Q: The target is the BolA protein from Tremellales: MSSSSSSTASSNTRQATRIPGPVETSIQQKIIENFEPVLLRVYNDSSKHAHHSAMRAQGGGNGETHFAIHLVSPSFKGKTSIARHRMVNALLKDEFDNKGLHALSLRLKTPEEWEKEGGGEMR

The starting minibinder is: QFKFDLSEFDEILAMLELRDGSGYVAFRDELGRIIIFYQRADESITFADEEEFYEKLNEILEQQ

Folding the sequences together gives this model.
């Protein structure tokens, strides 16, 4: 283990988009309105998936086809893990149907769960 | 460890226990999309259609 490790690389390989496009903006707005998040990270992973087979049905978004969302919300209290994932997937139906969202990765925690897992270290 | 309450899933397409004792369920939700749910990591991936889902599923199976 290196004690002199450089911090030039991000702590993970993911970064938030600095200027979000329309799909990312829609996702953020809907989640904020419906879940009042303690933490919300939206990652555009579309470039990581450019190496898949041609996705001719994608069409929309111009690089807004794959997102990952890390969401900490008190709204998840008392919900099973699968119920939480269904809540977010239902909220974003229009993005899948009409805005070119092709795949969505989710991590959904309560604030209590997030604090037990290290809090500020979760991404 | 690997534990699913099957009554929570609509149309189950695949289930797999991985060698580390974790597992996943692939299912079609009530809106017609396909979800891979990873119970141990408490994570999911939802796909708009089947093509990318099958590519991901094959990738998972090959990593076993």
């Amino acid at each position: 283990m290196s004690s002199s490790s450089s911090s030039t690389a991000s702590s993970n390989t993911r970064q938030a988009t600095r200027i979000p496009g329309p799909v990312e903006t829609s996702i953020q707005q809907k989640i904020i309105e419906n879940f009042e998040p303690v933490l919300l990270r939206v990652y555009n992973d579309s470039s990581k998936h450019a190496h898949h087979s041609a996705m001719r049905a994608q069409g929309g978004g111009n690089g807004e086809t794959h997102f990952a969302i890390h969401l900490v919300s008190p709204s998840f209290k008392g919900k099973t893990s699968i119920a939480r994932h269904r809540m977010v997937n239902a909220l974003l139906k229009d993005e899948f149907d009409n805005k070119g969202l092709h795949a969505l990765s989710l991590r959904l925690k309560t604030p209590e769960e997030w604090e037990k897992e290290g809090g500020g270290e979760m991404r | 460890q690997f534990k699913f309450d099957l009554s929570e899933f609509d149309e189950i397409l695949a289930m797999l226990e991985l060698r580390d004792g974790s597992g996943y369920v692939a299912f079609r939700d009530e809106l017609g999309r396909i979800i891979i749910f990873y119970q141990r990591a408490d994570e999911s991936i939802t796909f708009a259609d089947e093509e990318e889902f099958y590519e991901k599923l094959n990738e998972i199976l090959e990593q076993q």

A: All structures and binding effects described here are computed predictions, not laboratory measurements.

Q: What do the binder swaps Phe27Ile and Phe37Pro do?

A: Both phenylalanines rest against target Ile82, and Phe37 also meets Ser81 and His85. Predicted affinity falls sharply, and no reliable complex emerges. Proline probably disrupts its strand, on top of the loss of two aromatic rings.

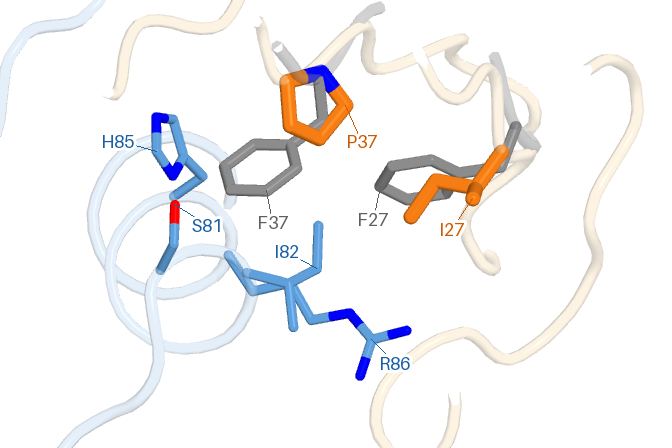
Phe37Pro and Phe27Ile near target Ser81, Ile82, His85 and Arg86, with old side chains gray, new ones orange and target residues blue. The close-ups each come from a single predicted structure, whose polar contacts are dashed; only those that persist from model to model count as bonds in the text.

Q: What about Tyr38Asn, Glu43Thr and Asp49Phe?

A: Glu43 forms a salt bridge with target Arg107, Asp49 grazes target His102, and Tyr38 has no lasting contact. The variant underperforms in silico. Its placement is uncertain, so no single swap can be blamed.

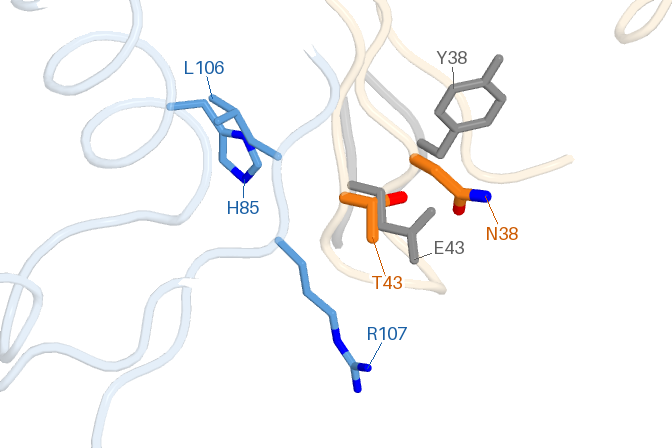
Glu43Thr and Tyr38Asn with target His85, Leu106 and Arg107.

Q: And Glu8Arg, Ile35Met and Phe37Ile?

A: Glu8, in a loop, touches target Thr80, Ile82 and Arg86. Ile35 skims target Asn89, while Phe37 covers the start of that helix. Predicted affinity is much lower, with no dependable pose. Arginine may be unwelcome so near the positive Arg86.

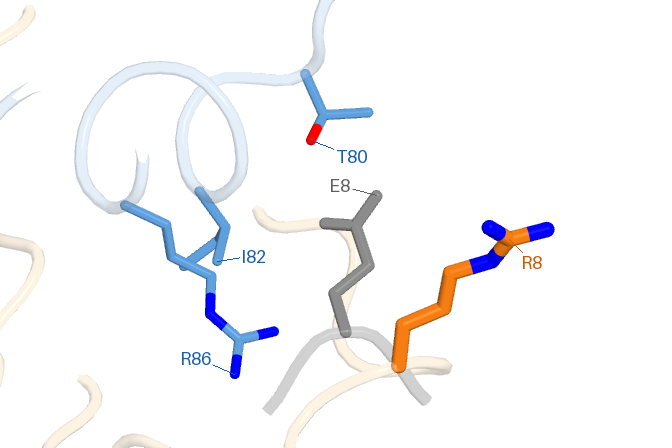
Glu8Arg beside target Thr80, Ile82 and Arg86.

Q: How do Glu8Asp, Glu43Met and Glu55Ala fare?

A: On the target, Glu8 hydrogen-bonds to Thr80, Glu43 pairs with Arg107, and Glu55 hydrogen-bonds to His52 and Ser53. Predicted affinity falls steeply. The complex is poorly defined, perhaps because three polar contacts are disturbed at once.

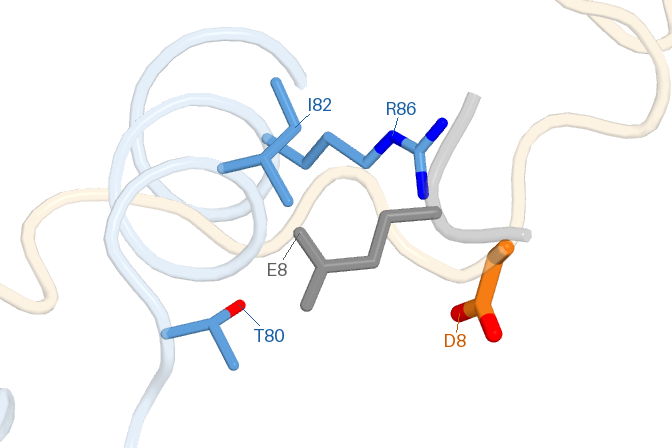
Glu8Asp, overlaid on the earlier design's pose, near target Thr80, Ile82 and Arg86.

Q: What happens with Asp10Tyr and Glu52Asn?

A: Asp10 pairs with target Arg86, and Glu52, on the binder's helix, hydrogen-bonds to target His66 and His102. Predicted affinity is lower. Weaker histidine contacts could be responsible, but there is no trustworthy pose to check.

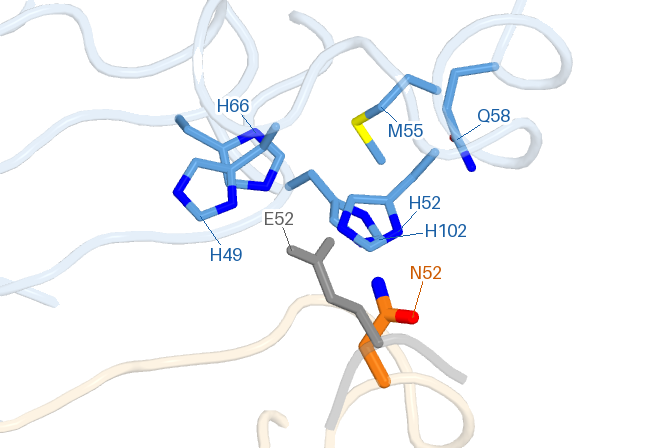
Glu52Asn among target His49, His52, His66 and His102.

Q: And Glu8Arg with Leu31Ile and Ser44Pro?

A: Glu8 holds target Thr80, and Leu31 leans on target Lys93. Ser44, in the fourth strand, bonds to target His85 and the backbone of Leu106. This variant underperforms badly in silico and finds no clear placement. Proline lacks a backbone amide hydrogen and likely spoils the strand pairing.

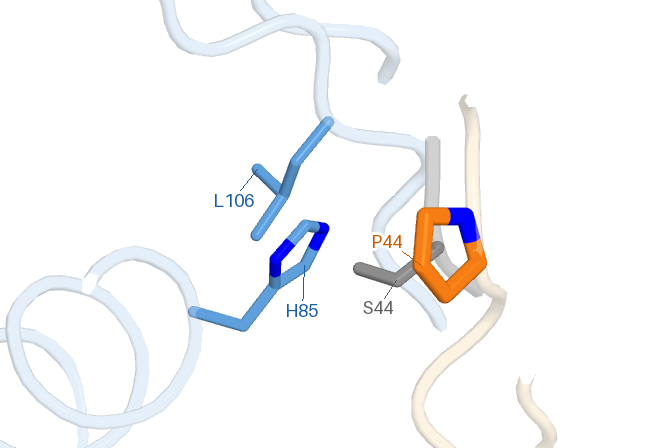
Ser44Pro beside target His85 and Leu106.

Q: What comes of Phe37Tyr, Asp42Glu and Glu43Thr?

A: Phe37 lies against target Ser81, Ile82 and His85. Asp42 bonds to target Ser81 and Lys109 but sits near the like-charged Glu113, and Glu43 pairs with target Arg107. Predicted affinity rises, making this the current lead.

Tyr37 keeps the ring packing and adds a hydrogen bond to Ser81. Glu42 retains the Lys109 salt bridge and gains a backbone hydrogen bond with His85, while Thr43 rests on Arg107 without a charge pair. The new bonds may explain the gain, though no swap is isolated.

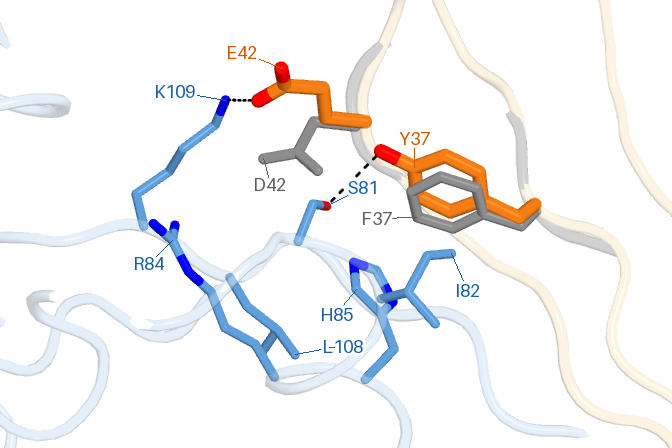
Asp42Glu and Phe37Tyr with target Ser81, Ile82, His85 and Lys109.

Q: From there, what about Ser22Arg, Asp29Asn and Leu31Asn?

A: Only Leu31 has steady contacts, with target Ala90 and Lys93. Predicted affinity is essentially unchanged, so the current lead stays. Asn31 keeps only Lys93, Asn29 brushes target Arg86, and Arg22 finds no partner. Small effects may cancel.

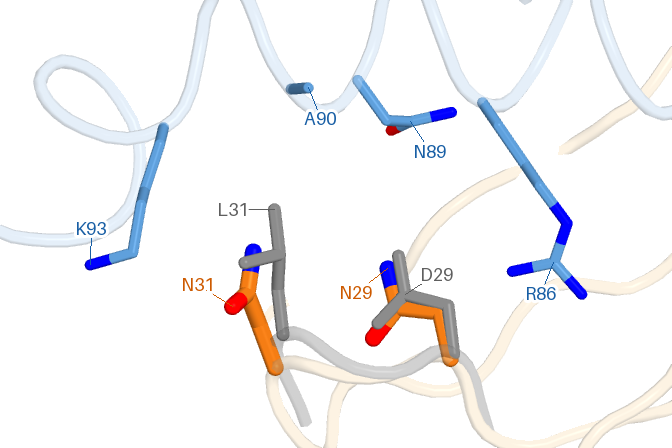
Leu31Asn and Asp29Asn near target Arg86, Asn89, Ala90 and Lys93.

Q: How about Phe9Tyr and Glu42Lys?

A: Phe9 touches target Ile82, and Glu42 pairs with target Lys109. Predicted affinity falls. Tyr9 still meets Ile82, but Lys42 loses both the salt bridge and the bond with target His85, making the charge reversal the likelier cause.

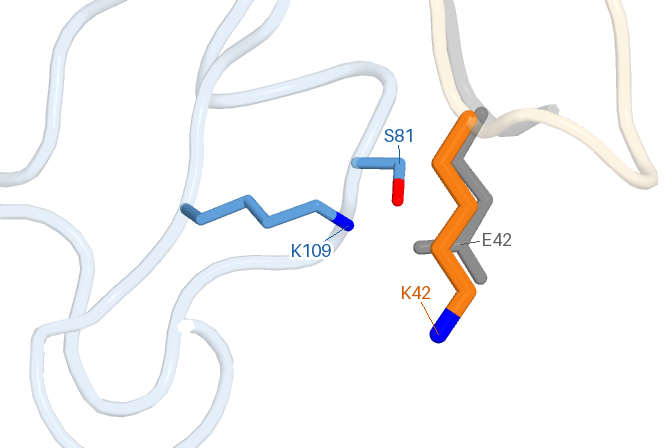
Glu42Lys with target Ser81 and Lys109.

Q: And Glu8Pro, Phe9Trp and Glu52Pro?

A: Glu8 and Phe9 gather around target Ile82, while Glu52 contacts target His49, His52, His66 and His102. In silico, the variant underperforms. None of the new residues holds a steady contact, which plausibly loosens both patches.

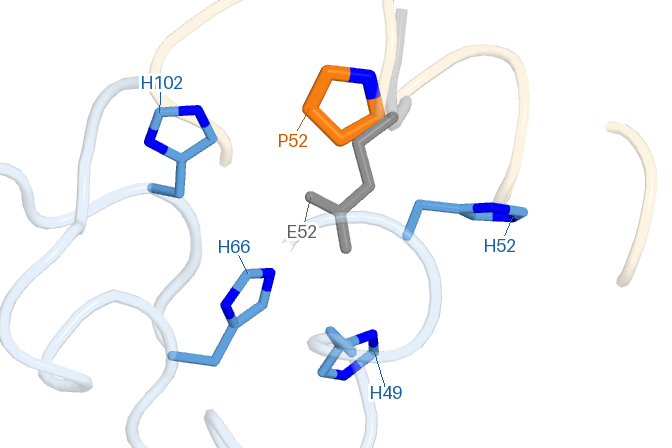
Glu52Pro among target His49, His52, His66 and His102.

Q: What do Arg19Pro and Ala48Lys do?

A: Both sit in loops. Arg19 has no regular partner, and Ala48 meets target His102 through packing and a backbone hydrogen bond. The variant outperforms in silico and becomes the current lead. Lys48 keeps those contacts, lies against target Phe96 and hydrogen-bonds to its backbone. Lysine's long reach probably helps, although Pro19, still without a partner, might stiffen its loop.

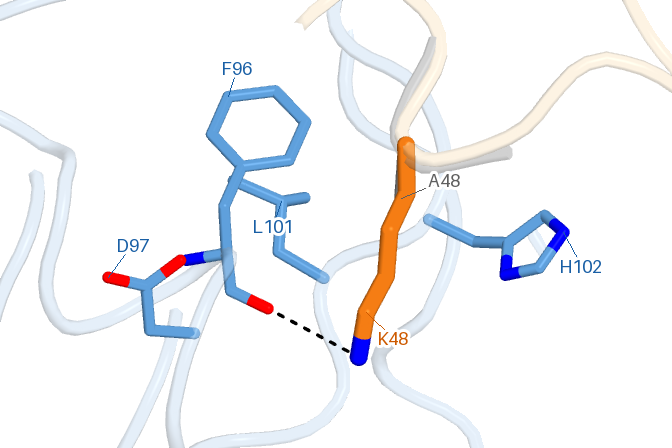
Ala48Lys near target Phe96, Asp97, Leu101 and His102.

Q: What follows from Asp10Gly and Asp29Asn?

A: Asp10 forms a loop salt bridge with target Arg86, and Asp29, in the second strand, has no stable contact. Predicted affinity is higher, and both swaps join the current lead. Gly10 and Asn29 only graze Arg86, with Asn29 also skimming target Asn89, so these contacts do not explain the gain.

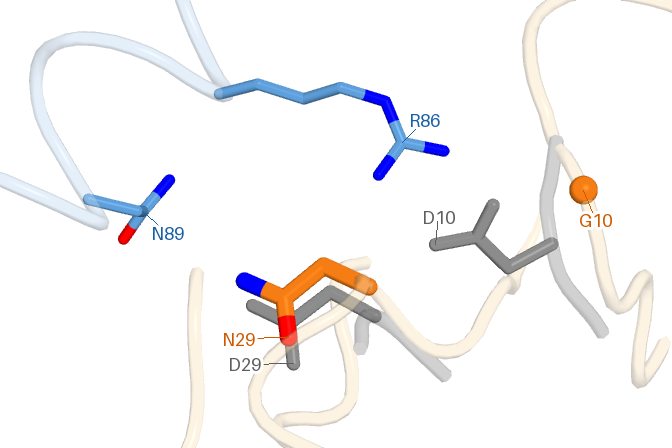
Asp10Gly and Asp29Asn beside target Arg86 and Asn89.

Q: And Glu30Asp with Ile45Phe?

A: Glu30 now pairs with target Arg86, and Ile45 lightly touches target Ala103, Leu104 and Ser105. There is a large fall in predicted affinity. Asp30 loses the salt bridge, presumably being too short. Phe45 presses on Ser105, where its bulk could also disturb the paired strands.

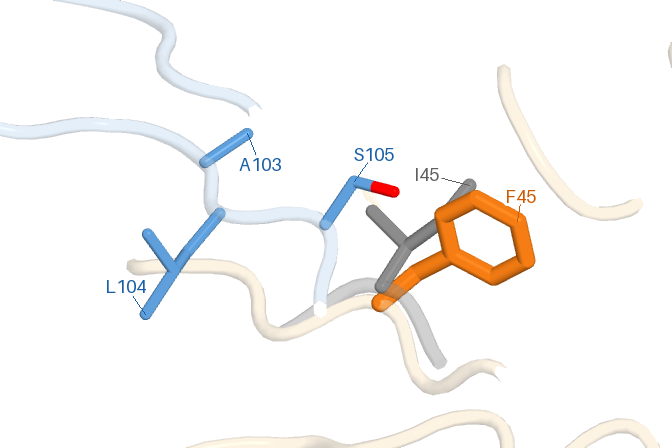
Ile45Phe along target Ala103, Leu104 and Ser105.

Q: How do Leu31Asn, Ala41Glu and Asp49Phe fare?

A: Leu31 sits on target Ala90 and Lys93, while Ala41 and Asp49 just reach target Lys109 and His102, respectively. Predicted affinity is far lower. With no credible pose, the contacts offer no explanation.

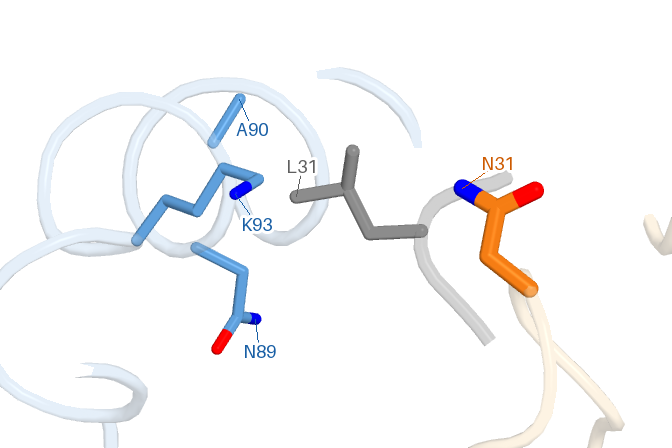
Leu31Asn, overlaid on the earlier design's pose, near target Asn89, Ala90 and Lys93.

Q: What about Ala41Glu, Thr43Glu and Lys48Ala?

A: On the target, Ala41 brushes Lys109, Thr43 rests on Arg107, and Lys48 engages Phe96 and His102. The variant underperforms by a wide margin in silico. Glu43 restores the Arg107 salt bridge, but Glu41 forms none and Ala48 gives up Phe96. That loss fits the idea that Lys48 matters, without proving it.

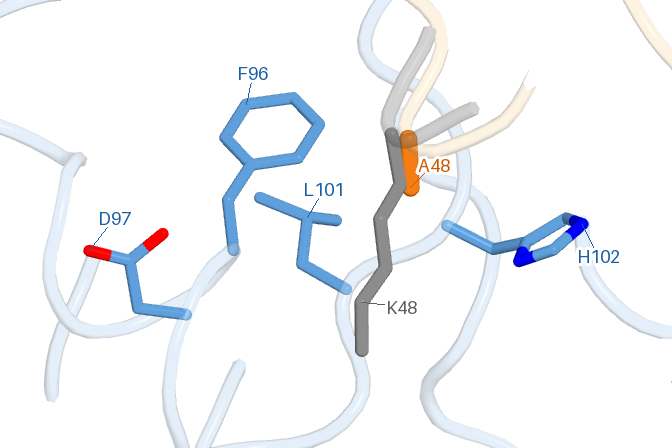
Lys48Ala near target Phe96, Asp97, Leu101 and His102.

Q: And Glu8Asp, Glu42Asn and Glu55Gln?

A: These glutamates bond to target Thr80, Lys109 and His52, respectively. Predicted affinity falls a long way. All three links vanish, although Asp8 stays on target Ile82 and Arg86, and Asn42 hydrogen-bonds to target Ser81. Both length and charge appear to count.

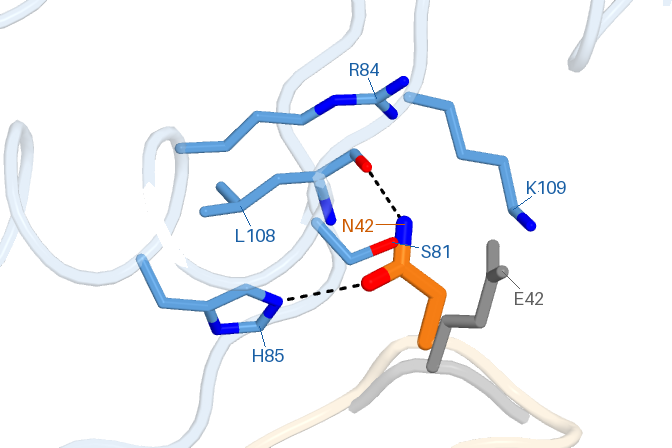
Glu42Asn with target Ser81, His85 and Lys109.

Q: What happens with Leu31Asn and Ile60Val?

A: Leu31 contacts target Ala90 and Lys93, while Ile60, in the binder's helix, has no steady target partner. Predicted affinity is lower. Asn31 loses Ala90, and elsewhere binder Lys48 and Glu52 lose hydrogen bonds to target Phe96 and His66. Since Asn31 is tolerated in an earlier combination, any cost probably depends on the accompanying swaps.

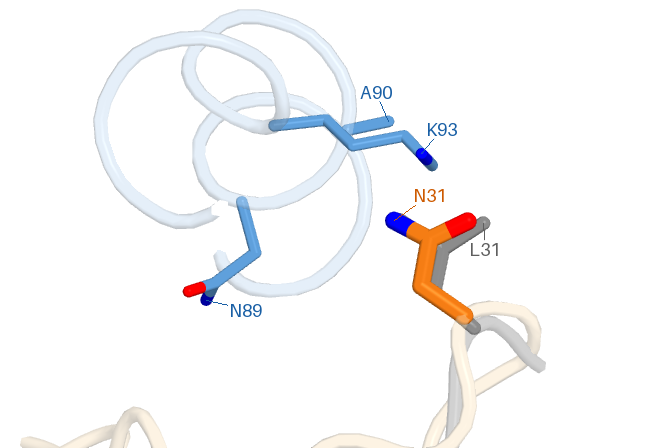
Leu31Asn beside target Asn89, Ala90 and Lys93.

Q: And Leu31Asn with just Ala41Glu?

A: Leu31 again starts on target Ala90 and Lys93, with Ala41 at the fringe of target Lys109. This pair underperforms in silico. Asn31 retains only Lys93, and Glu41 gains no salt bridge. The earlier variant that also carries Asp49Phe falls further, suggesting that phenylalanine there adds a penalty.

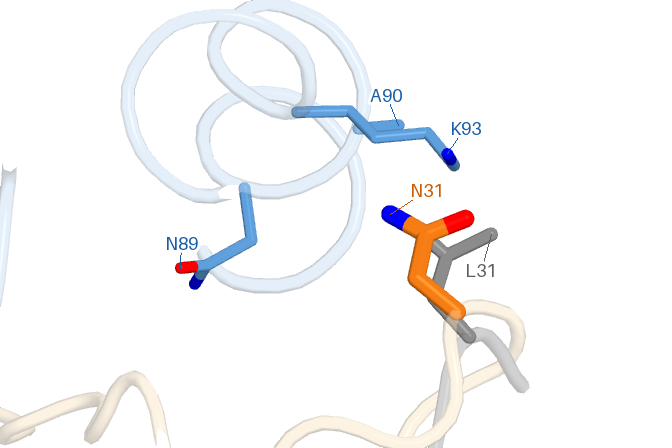
Leu31Asn with target Asn89, Ala90 and Lys93.

Q: What do Glu8Met and Phe27Trp do?

A: Glu8 bonds to target Thr80 and Arg86, and Phe27 now only skims Arg86. Predicted affinity falls. Met8 still touches target Ile82 but makes neither bond, and Trp27 scarcely reaches Ile82. Nonpolar bulk seems a poor substitute for those polar links.

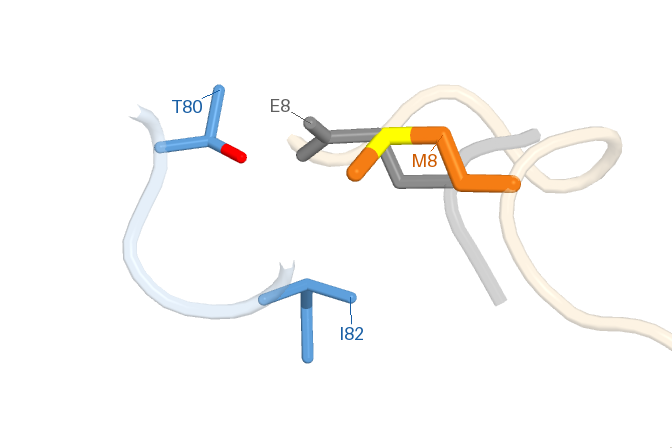
Glu8Met beside target Thr80 and Ile82.

Q: Which design comes out best overall?

A: The current lead, whose predicted affinity is far higher than the starting design's and whose interface is modelled with confidence. It carries Asp10Gly, Arg19Pro, Asp29Asn, Phe37Tyr, Asp42Glu, Glu43Thr and Ala48Lys.

Its sequence is: QFKFDLSEFGEILAMLELPDGSGYVAFRNELGRIIIYYQRAETSITFKDEEEFYEKLNEILEQQ

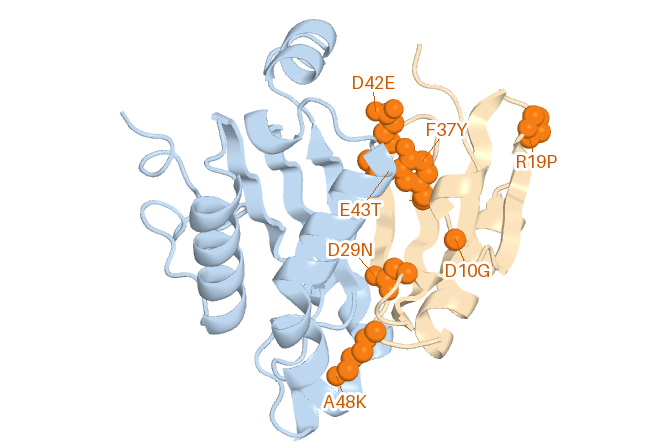
The final complex, with the target pale blue, the binder pale orange and side chains that differ from the start as orange spheres.

Q: So what does this target want from a binder?

A: The predictions favor backbone pairing, with binder Ser44, Thr46 and Lys48 bonded to target Leu106, Leu104 and His102. Along the target's helix, they favor an aromatic ring with a hydroxyl at binder position 37, facing Ser81, Ile82 and His85, and probably leucine at 31, facing Ala90 and Lys93. Lysine at 48 extends the interface to target Phe96, while threonine suffices at 43.

Glutamates are favored at binder positions 8, 30, 42, 52 and 55, where they reach target Thr80, Arg86, Lys109, His66 and His52, respectively. Variants that shorten, neutralize or reverse these acids have lower predicted affinity, as do those with proline at 37 or 44, or phenylalanine at 45 or 49. These are the changes to avoid, though the swaps come in groups, so each position's share remains an inference.